The target was an ExoP galactose-binding-like domain-containing protein from Saccharopolyspora, and the sequence used may represent just one of its domains.

Target sequence: MREHRRNPLALAANGAEQSPLIKAAPAPGNNGLRVSWLDDQPGQFYLQTANQRDSIDLSSYVDNGGALVFDAVLHAPPPDDTAKIAVHCQYPCVAELPATSLFGGLPVEKQAAVKIPLSCFVSAGLDPRKVNTPFVVYSQRRMDVTFANVCIETGAADDADATSCTELR

Starting binder, a 65-residue minibinder: MNRELLKALAEKFPDYIIFIIGNSPDSLLVILWDKEDVSSPKTVEVSESDSVEEVIEKIEEVLSQ

Modelled complex:
Amino acid sequence: MREHRRNPLALAANGAEQSPLIKAAPAPGNNGLRVSWLDDQPGQFYLQTANQRDSIDLSSYVDNGGALVFDAVLHAPPPDDTAKIAVHCQYPCVAELPATSLFGGLPVEKQAAVKIPLSCFVSAGLDPRKVNTPFVVYSQRRMDVTFANVCIETGAADDADATSCTELR
Amino acid sequence: MNRELLKALAEKFPDYIIFIIGNSPDSLLVILWDKEDVSSPKTVEVSESDSVEEVIEKIEEVLSQ
Repeated sequence: MREHRRNPLALAANGAEQSPLIKAAPAPGNNGLRVSWLDDQPGQFYLQTANQRDSIDLSSYVDNGGALVFDAVLHAPPPDDTAKIAVHCQYPCVAELPATSLFGGLPVEKQAAVKIPLSCFVSAGLDPRKVNTPFVVYSQRRMDVTFANVCIETGAADDADATSCTELR
Repeated sequence: MNRELLKALAEKFPDYIIFIIGNSPDSLLVILWDKEDVSSPKTVEVSESDSVEEVIEKIEEVLSQ
């Protein structure tokens, strides 16, 4: 059913990129979304501004040790190295990080915290003042992950368990 | 900061999945998926200076529409 919600500053989780080959469903037990990439069909799960010309300004988070933080439950790892996590900004800006090792290193069927410093995305090309897509997970292959409690949090890049940017090469 | 707000909101709104994204130096976006219909999330803009109770009120207003 087509939704009619309108907010010029709203983010939308958009299933249009997922077609019938990527599914999102509520996960029992941790208030998360279970996102399942099916077979060898590329797909992405993302949050995006309702109008891509609108911008989110994350520069204060970058300046204050900010990180993309979430809890993840790995149900099925990606079988190869095509998984990516990204933050997009207005064209021609794209900031993608390889994520197969990140997801493949998670304990199977057990919740784990993930903390990715925003500086990793900046090093990959992000302009944090022009963000239109603050959370993207992409895979060309099957992968099955629950994402819970996604937020952007100042100071979290300094946590001992924060991901090193070198782990995302 | 945002993780403590998220925890409080998740406790108050157990029928929703909640993410919190920064929007600007002074504002946040709270994204809510109804667990009965995750295809169409709602987004609520709140001030970084809002109390948890003020954020709850803004969310309740949007959910009542």

The site centred on the target strand running into Cys151, Ile152 and Glu153. It also took in nonpolar target residues such as Leu33, Leu47 and Pro134, the stretch from Ile56 to Tyr61, and a loop near the N-terminus. The binder's first strand made backbone hydrogen bonds with target Val150, Ile152 and Asp57, and its first helix lay against target Asn149, Cys151 and Glu153.

All structures and binding outcomes described here were predicted from modelled interfaces, not measured. Each design carried one binder mutation and was compared with the baseline, the best design up to that point.

## Design 1: Gly22Pro

Gly22, in the binder's first strand, only grazed target Ile56, Leu58, Tyr61 and Ile152. With proline in its place, predicted binding was improved, and this design became the baseline. The ring packed against target Leu58, Tyr61 and Ile152, probably filling nonpolar space that glycine left empty, and it may also have stiffened the backbone. The gain came despite the loss of a backbone hydrogen bond between binder Ile20 and target Ile152.

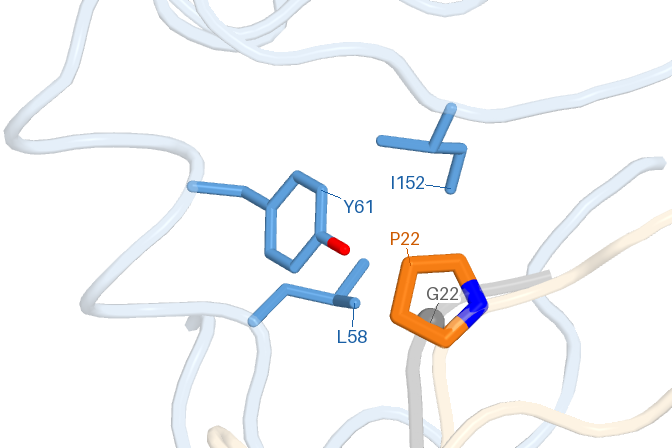
Gly22Pro beside target Leu58, Tyr61 and Ile152, with the old residue in gray, the new side chain in orange and target residues in blue. The close-ups each come from a single predicted structure, whose polar contacts are dashed; the description keeps to bonds found in a majority of the models.

## Design 2: Ile18Val

On the same strand, binder Ile18 made only glancing contact with target Asn149 and Val150. Shortening it to valine left predicted binding essentially unchanged, and the baseline was kept. Valine still brushed Asn149, so the missing carbon had apparently contributed little.

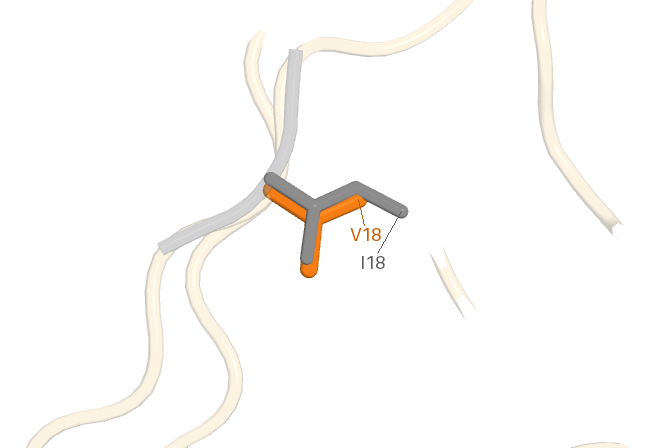
Ile18Val, with no target residue near enough to be drawn.

## Design 3: Pro22Leu

Leucine was substituted for binder Pro22, which rested on target Leu58, Tyr61 and Ile152. The design ranked far lower, so proline stayed. Leucine kept Leu58 and Tyr61 but no longer packed on Ile152, and binder Thr43 lost a hydrogen bond to the backbone of target Leu9. Taken with the glycine result, this suggested that the position rewarded proline's compact shape or rigidity more than nonpolar bulk.

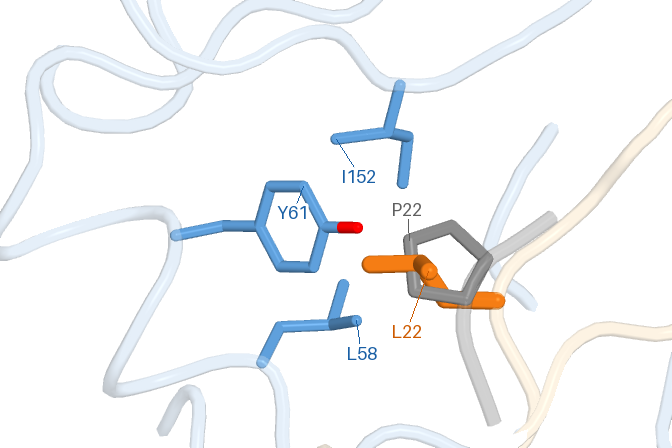
Pro22Leu with target Leu58, Tyr61 and Ile152.

## Design 4: Ile17Ala

Binder Ile17, early in the first strand, lay across target Pro26, Asn31, Gly32 and Leu33. Predicted binding was reduced when it was cut back to alanine, and the mutation was dropped. Alanine reached only Gly32 and Leu33. New hydrogen bonds formed with target Asn30 and Asn31, but they seemingly could not make up for the lost packing.

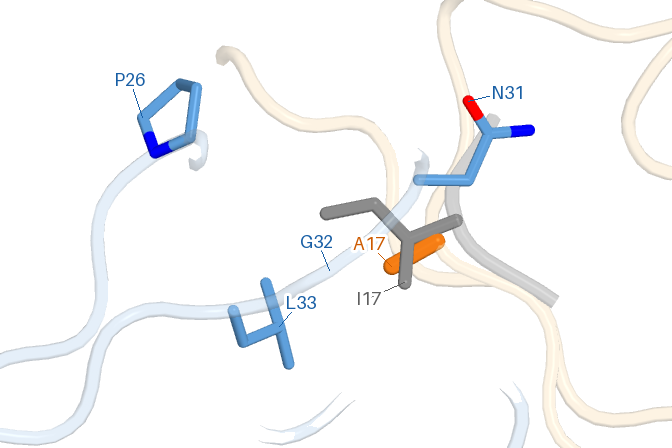
Ile17Ala among target Pro26, Asn31, Gly32 and Leu33.

## Design 5: Leu6Phe

From the first helix, binder Leu6 packed against target Asn149 and Cys151. The phenylalanine variant ranked lower and was set aside. The ring touched the same residues, but binder Asn2 lost its hydrogen bonds to target Tyr61, Ile152 and Glu153. The larger side chain may have nudged the start of the helix out of position.

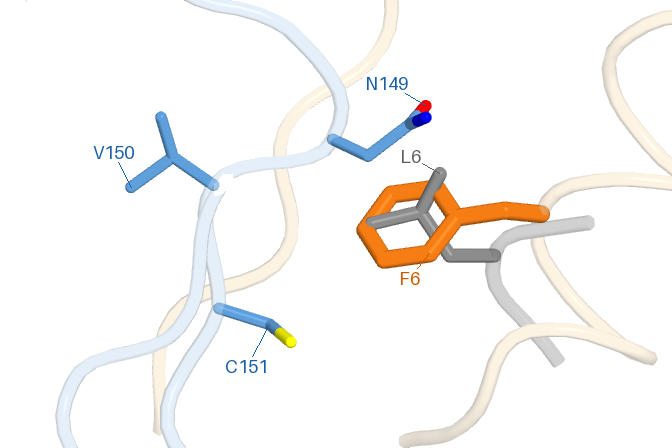
Leu6Phe next to target Asn149, Val150 and Cys151.

## Design 6: Glu45Thr

Binder Glu45, in the third strand, had no lasting contact with the target. Threonine ranked about level with it and was not adopted. It made no steady contact either, and the loss of contacts between binder Thr43 and target Pro8 and Leu9 had no evident cost.

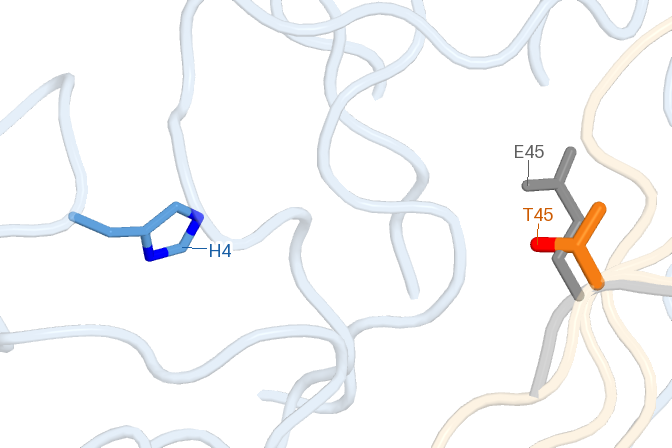
Glu45Thr near target His4.

## Design 7: Phe19Trp

Binder Phe19, in the middle of the first strand, packed on target Leu47, Ala148, Asn149 and Val150. Tryptophan improved predicted binding and joined Pro22 in a new baseline. Its indole kept Leu47 and Val150 and gave up Ala148 and Asn149, reaching target Leu33, Phe45, Phe135 and Phe147 instead. The larger ring system probably filled this hydrophobic, aromatic pocket more completely. The backbone hydrogen bond between binder Ile20 and target Ile152 also returned.

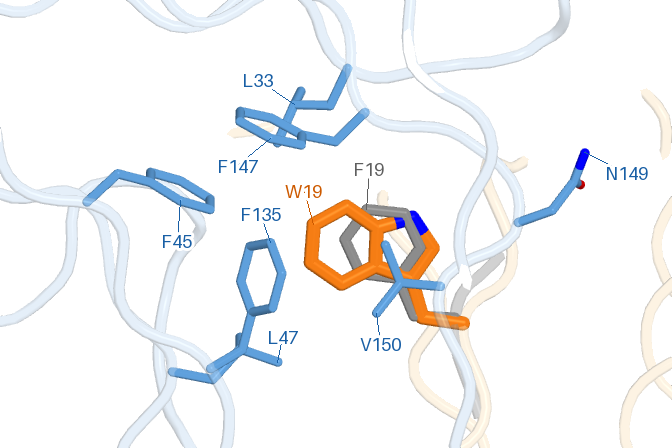
Phe19Trp amid target Leu33, Phe45, Leu47, Phe135, Phe147, Asn149 and Val150.

## Design 8: Met1Ser

At the binder's N-terminus, Met1 just reached target Glu153. Predicted binding was about the same with serine, and methionine was retained. Serine touched Glu153 just as lightly, as might be expected at a loose chain end.

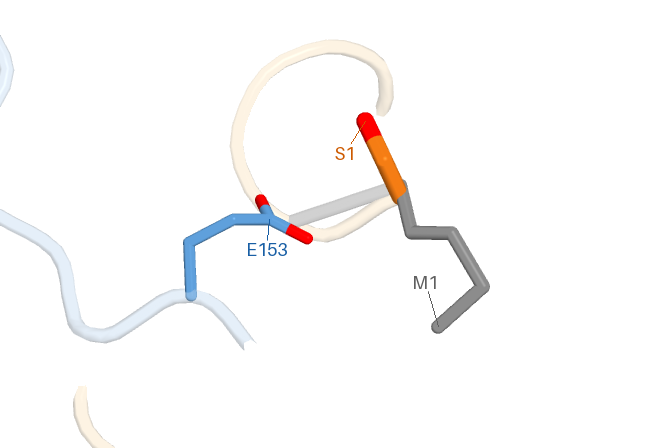
Met1Ser alongside target Glu153.

## Design 9: Pro25Ala

In the loop after the first strand, binder Pro25 sat against target Asp57 and Ser60. Alanine made no appreciable difference to the ranking, so the baseline stood. It only skimmed those residues, implying that packing on this polar surface was worth little.

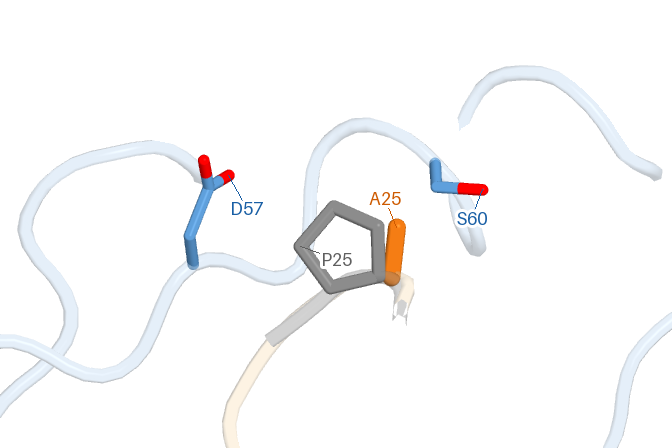
Pro25Ala with target Asp57 and Ser60.

## Design 10: Leu29Tyr

Binder Leu29, in the second strand, leaned on target Leu9. Enlarging it to tyrosine left predicted binding much as before, and the mutation was not kept. Tyrosine added packing on target Pro8 and Ile56, but the contacts did not explain why this brought no gain.

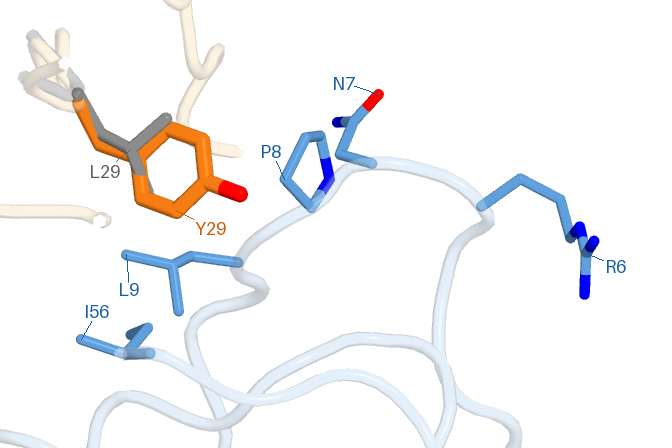
Leu29Tyr near target Arg6, Asn7, Pro8, Leu9 and Ile56.

## Design 11: Trp33Tyr

Further along that strand, binder Trp33 packed against target Leu47. The tyrosine design ranked neither clearly higher nor lower, and tryptophan remained. Tyrosine packed on target Leu33 instead, while binder Ile21 picked up Leu47, so one nonpolar contact may simply have replaced another.

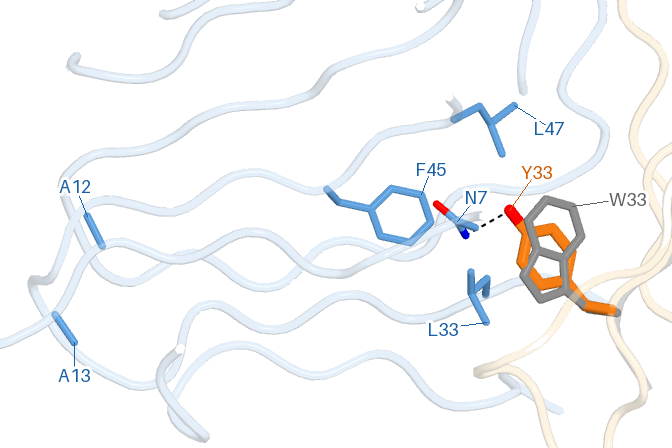
Trp33Tyr with target Asn7, Ala12, Ala13, Leu33, Phe45 and Leu47.

## Design 12: Asn23Lys

Binder Asn23, at the end of the first strand, formed a backbone-to-backbone hydrogen bond with target Asp57. With lysine, predicted binding was effectively unchanged, as was the baseline. The bond, which needed no particular side chain, survived, and the new positive charge formed no salt bridge with the target.

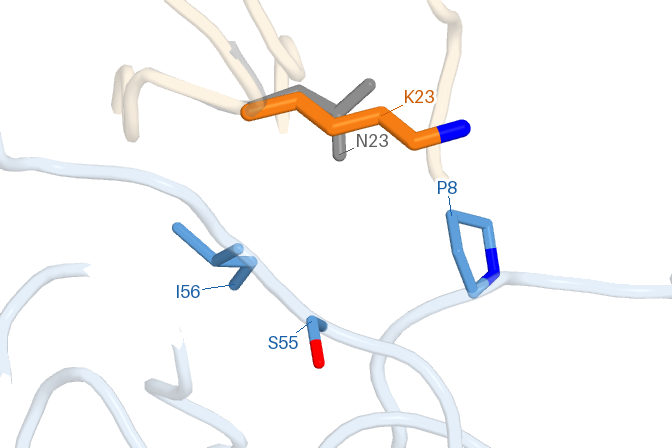
Asn23Lys near target Pro8, Ser55 and Ile56.

## Design 13: Tyr16Ser

At the other end of that strand, binder Tyr16 scarcely met target Asn31. Serine ranked about equally and was not carried forward. It brushed Asn31 in the same way while contacts elsewhere reshuffled, suggesting that the aromatic ring had done little at the interface.

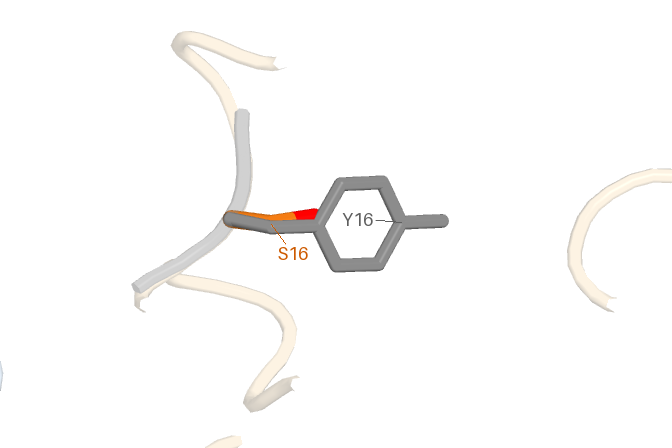
Tyr16Ser, which has no target residue within drawing distance.

## Design 14: Pro41Val

Binder Pro41, in the loop before the third strand, packed on target Leu11. Substituting valine hardly moved predicted binding, and the baseline held. Valine lost Leu11 and only grazed target Ala10, so the original contact appeared dispensable, though new packing elsewhere may have compensated.

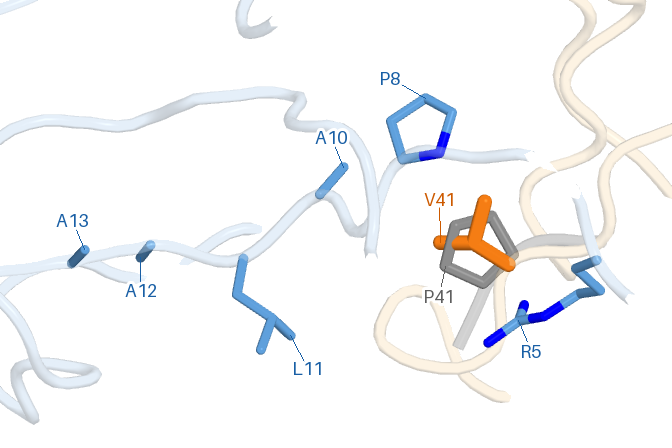
Pro41Val beside target Arg5, Pro8, Ala10, Leu11, Ala12 and Ala13.

## Design 15: Leu6Tyr

Binder Leu6, still packed against target Asn149 and Cys151, was next replaced with tyrosine. Predicted binding was greatly reduced, and leucine was kept. Tyrosine packed on Asn149 and hydrogen-bonded to it but lost Cys151. Since phenylalanine had also ranked lower, the space probably suited an aliphatic side chain better than a rigid aromatic ring, and the hydroxyl may have worsened the fit.

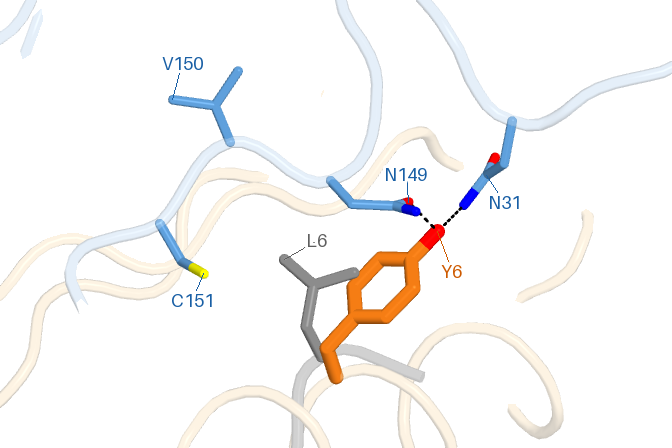
Leu6Tyr with target Asn31, Asn149, Val150 and Cys151.

## Design 16: Arg3Asn

In the first helix, binder Arg3 packed on target Cys151 and Glu153 and formed salt bridges with Glu153 and Asp159, while lying near the like charge of target Lys115. The asparagine variant ranked about the same and was not taken up. Of these interactions with the target, only a backbone hydrogen bond to Glu153, also present with arginine, remained. Relief of the repulsion from Lys115 may have offset the lost salt bridges.

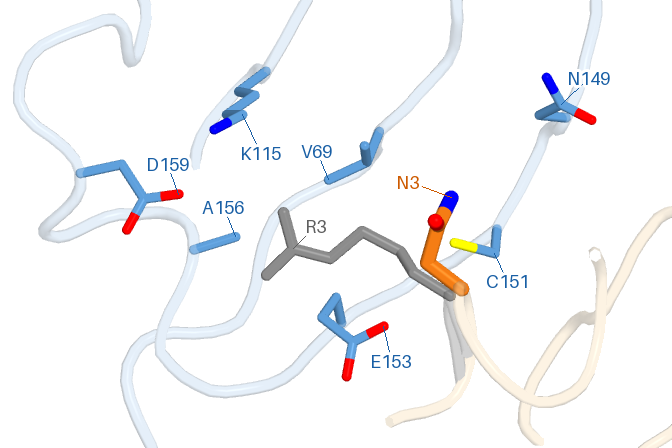
Arg3Asn among target Val69, Lys115, Asn149, Cys151, Glu153, Ala156 and Asp159.

## Design 17: Glu45Met

In this baseline, binder Glu45 lightly touched target Arg6 and Asn7. Methionine left predicted binding practically unchanged, and glutamate stayed. Like threonine earlier, it found no stable partner on the target, consistent with a position at the margin of the interface.

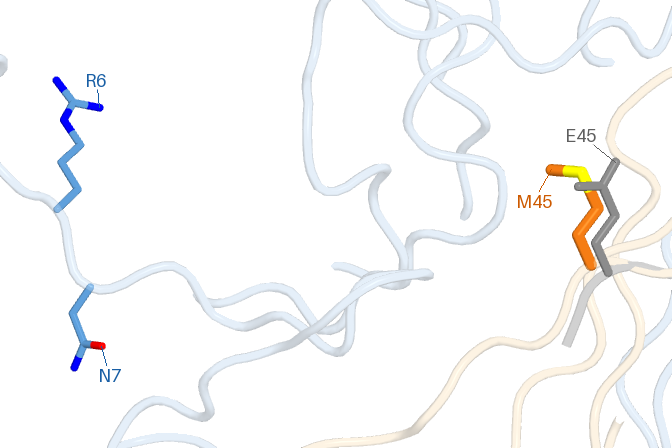
Glu45Met near target Arg6 and Asn7.

## What the predictions favored

The best design overall was design 7, which carried Gly22Pro and Phe19Trp. It ranked higher than the starting binder, and its interface was predicted with confidence.

Final binder: MNRELLKALAEKFPDYIIWIIPNSPDSLLVILWDKEDVSSPKTVEVSESDSVEEVIEKIEEVLSQ

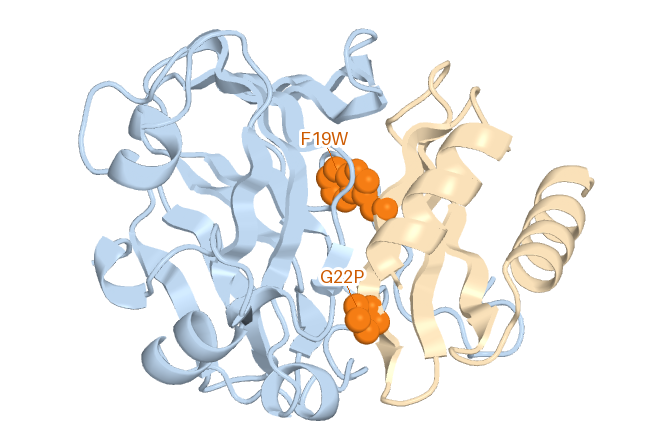
The whole final complex, with the target in pale blue, the binder in pale orange and the side chains that differ from the start as orange spheres.

The predictions placed most of the weight on the binder's first strand, held by backbone hydrogen bonds from Ile20 to target Val150 and Ile152 and from Asn23 to target Asp57. Along it, they favored tryptophan at position 19 to fill the pocket lined by target Leu33, Phe45, Leu47, Phe135, Phe147 and Val150. At position 22 they favored compact proline against target Leu58, Tyr61 and Ile152, and at position 17 a nonpolar side chain large enough to reach target Pro26, such as isoleucine. In the first helix, leucine was preferred at position 6, against target Asn149 and Cys151.

Binder positions 1, 3, 16, 18, 23, 25, 29, 33, 41 and 45 tolerated the mutations tried, but none offered a predicted gain. The choices to avoid, according to the predictions, were alanine at position 17, leucine at position 22 and aromatic rings at position 6, especially tyrosine.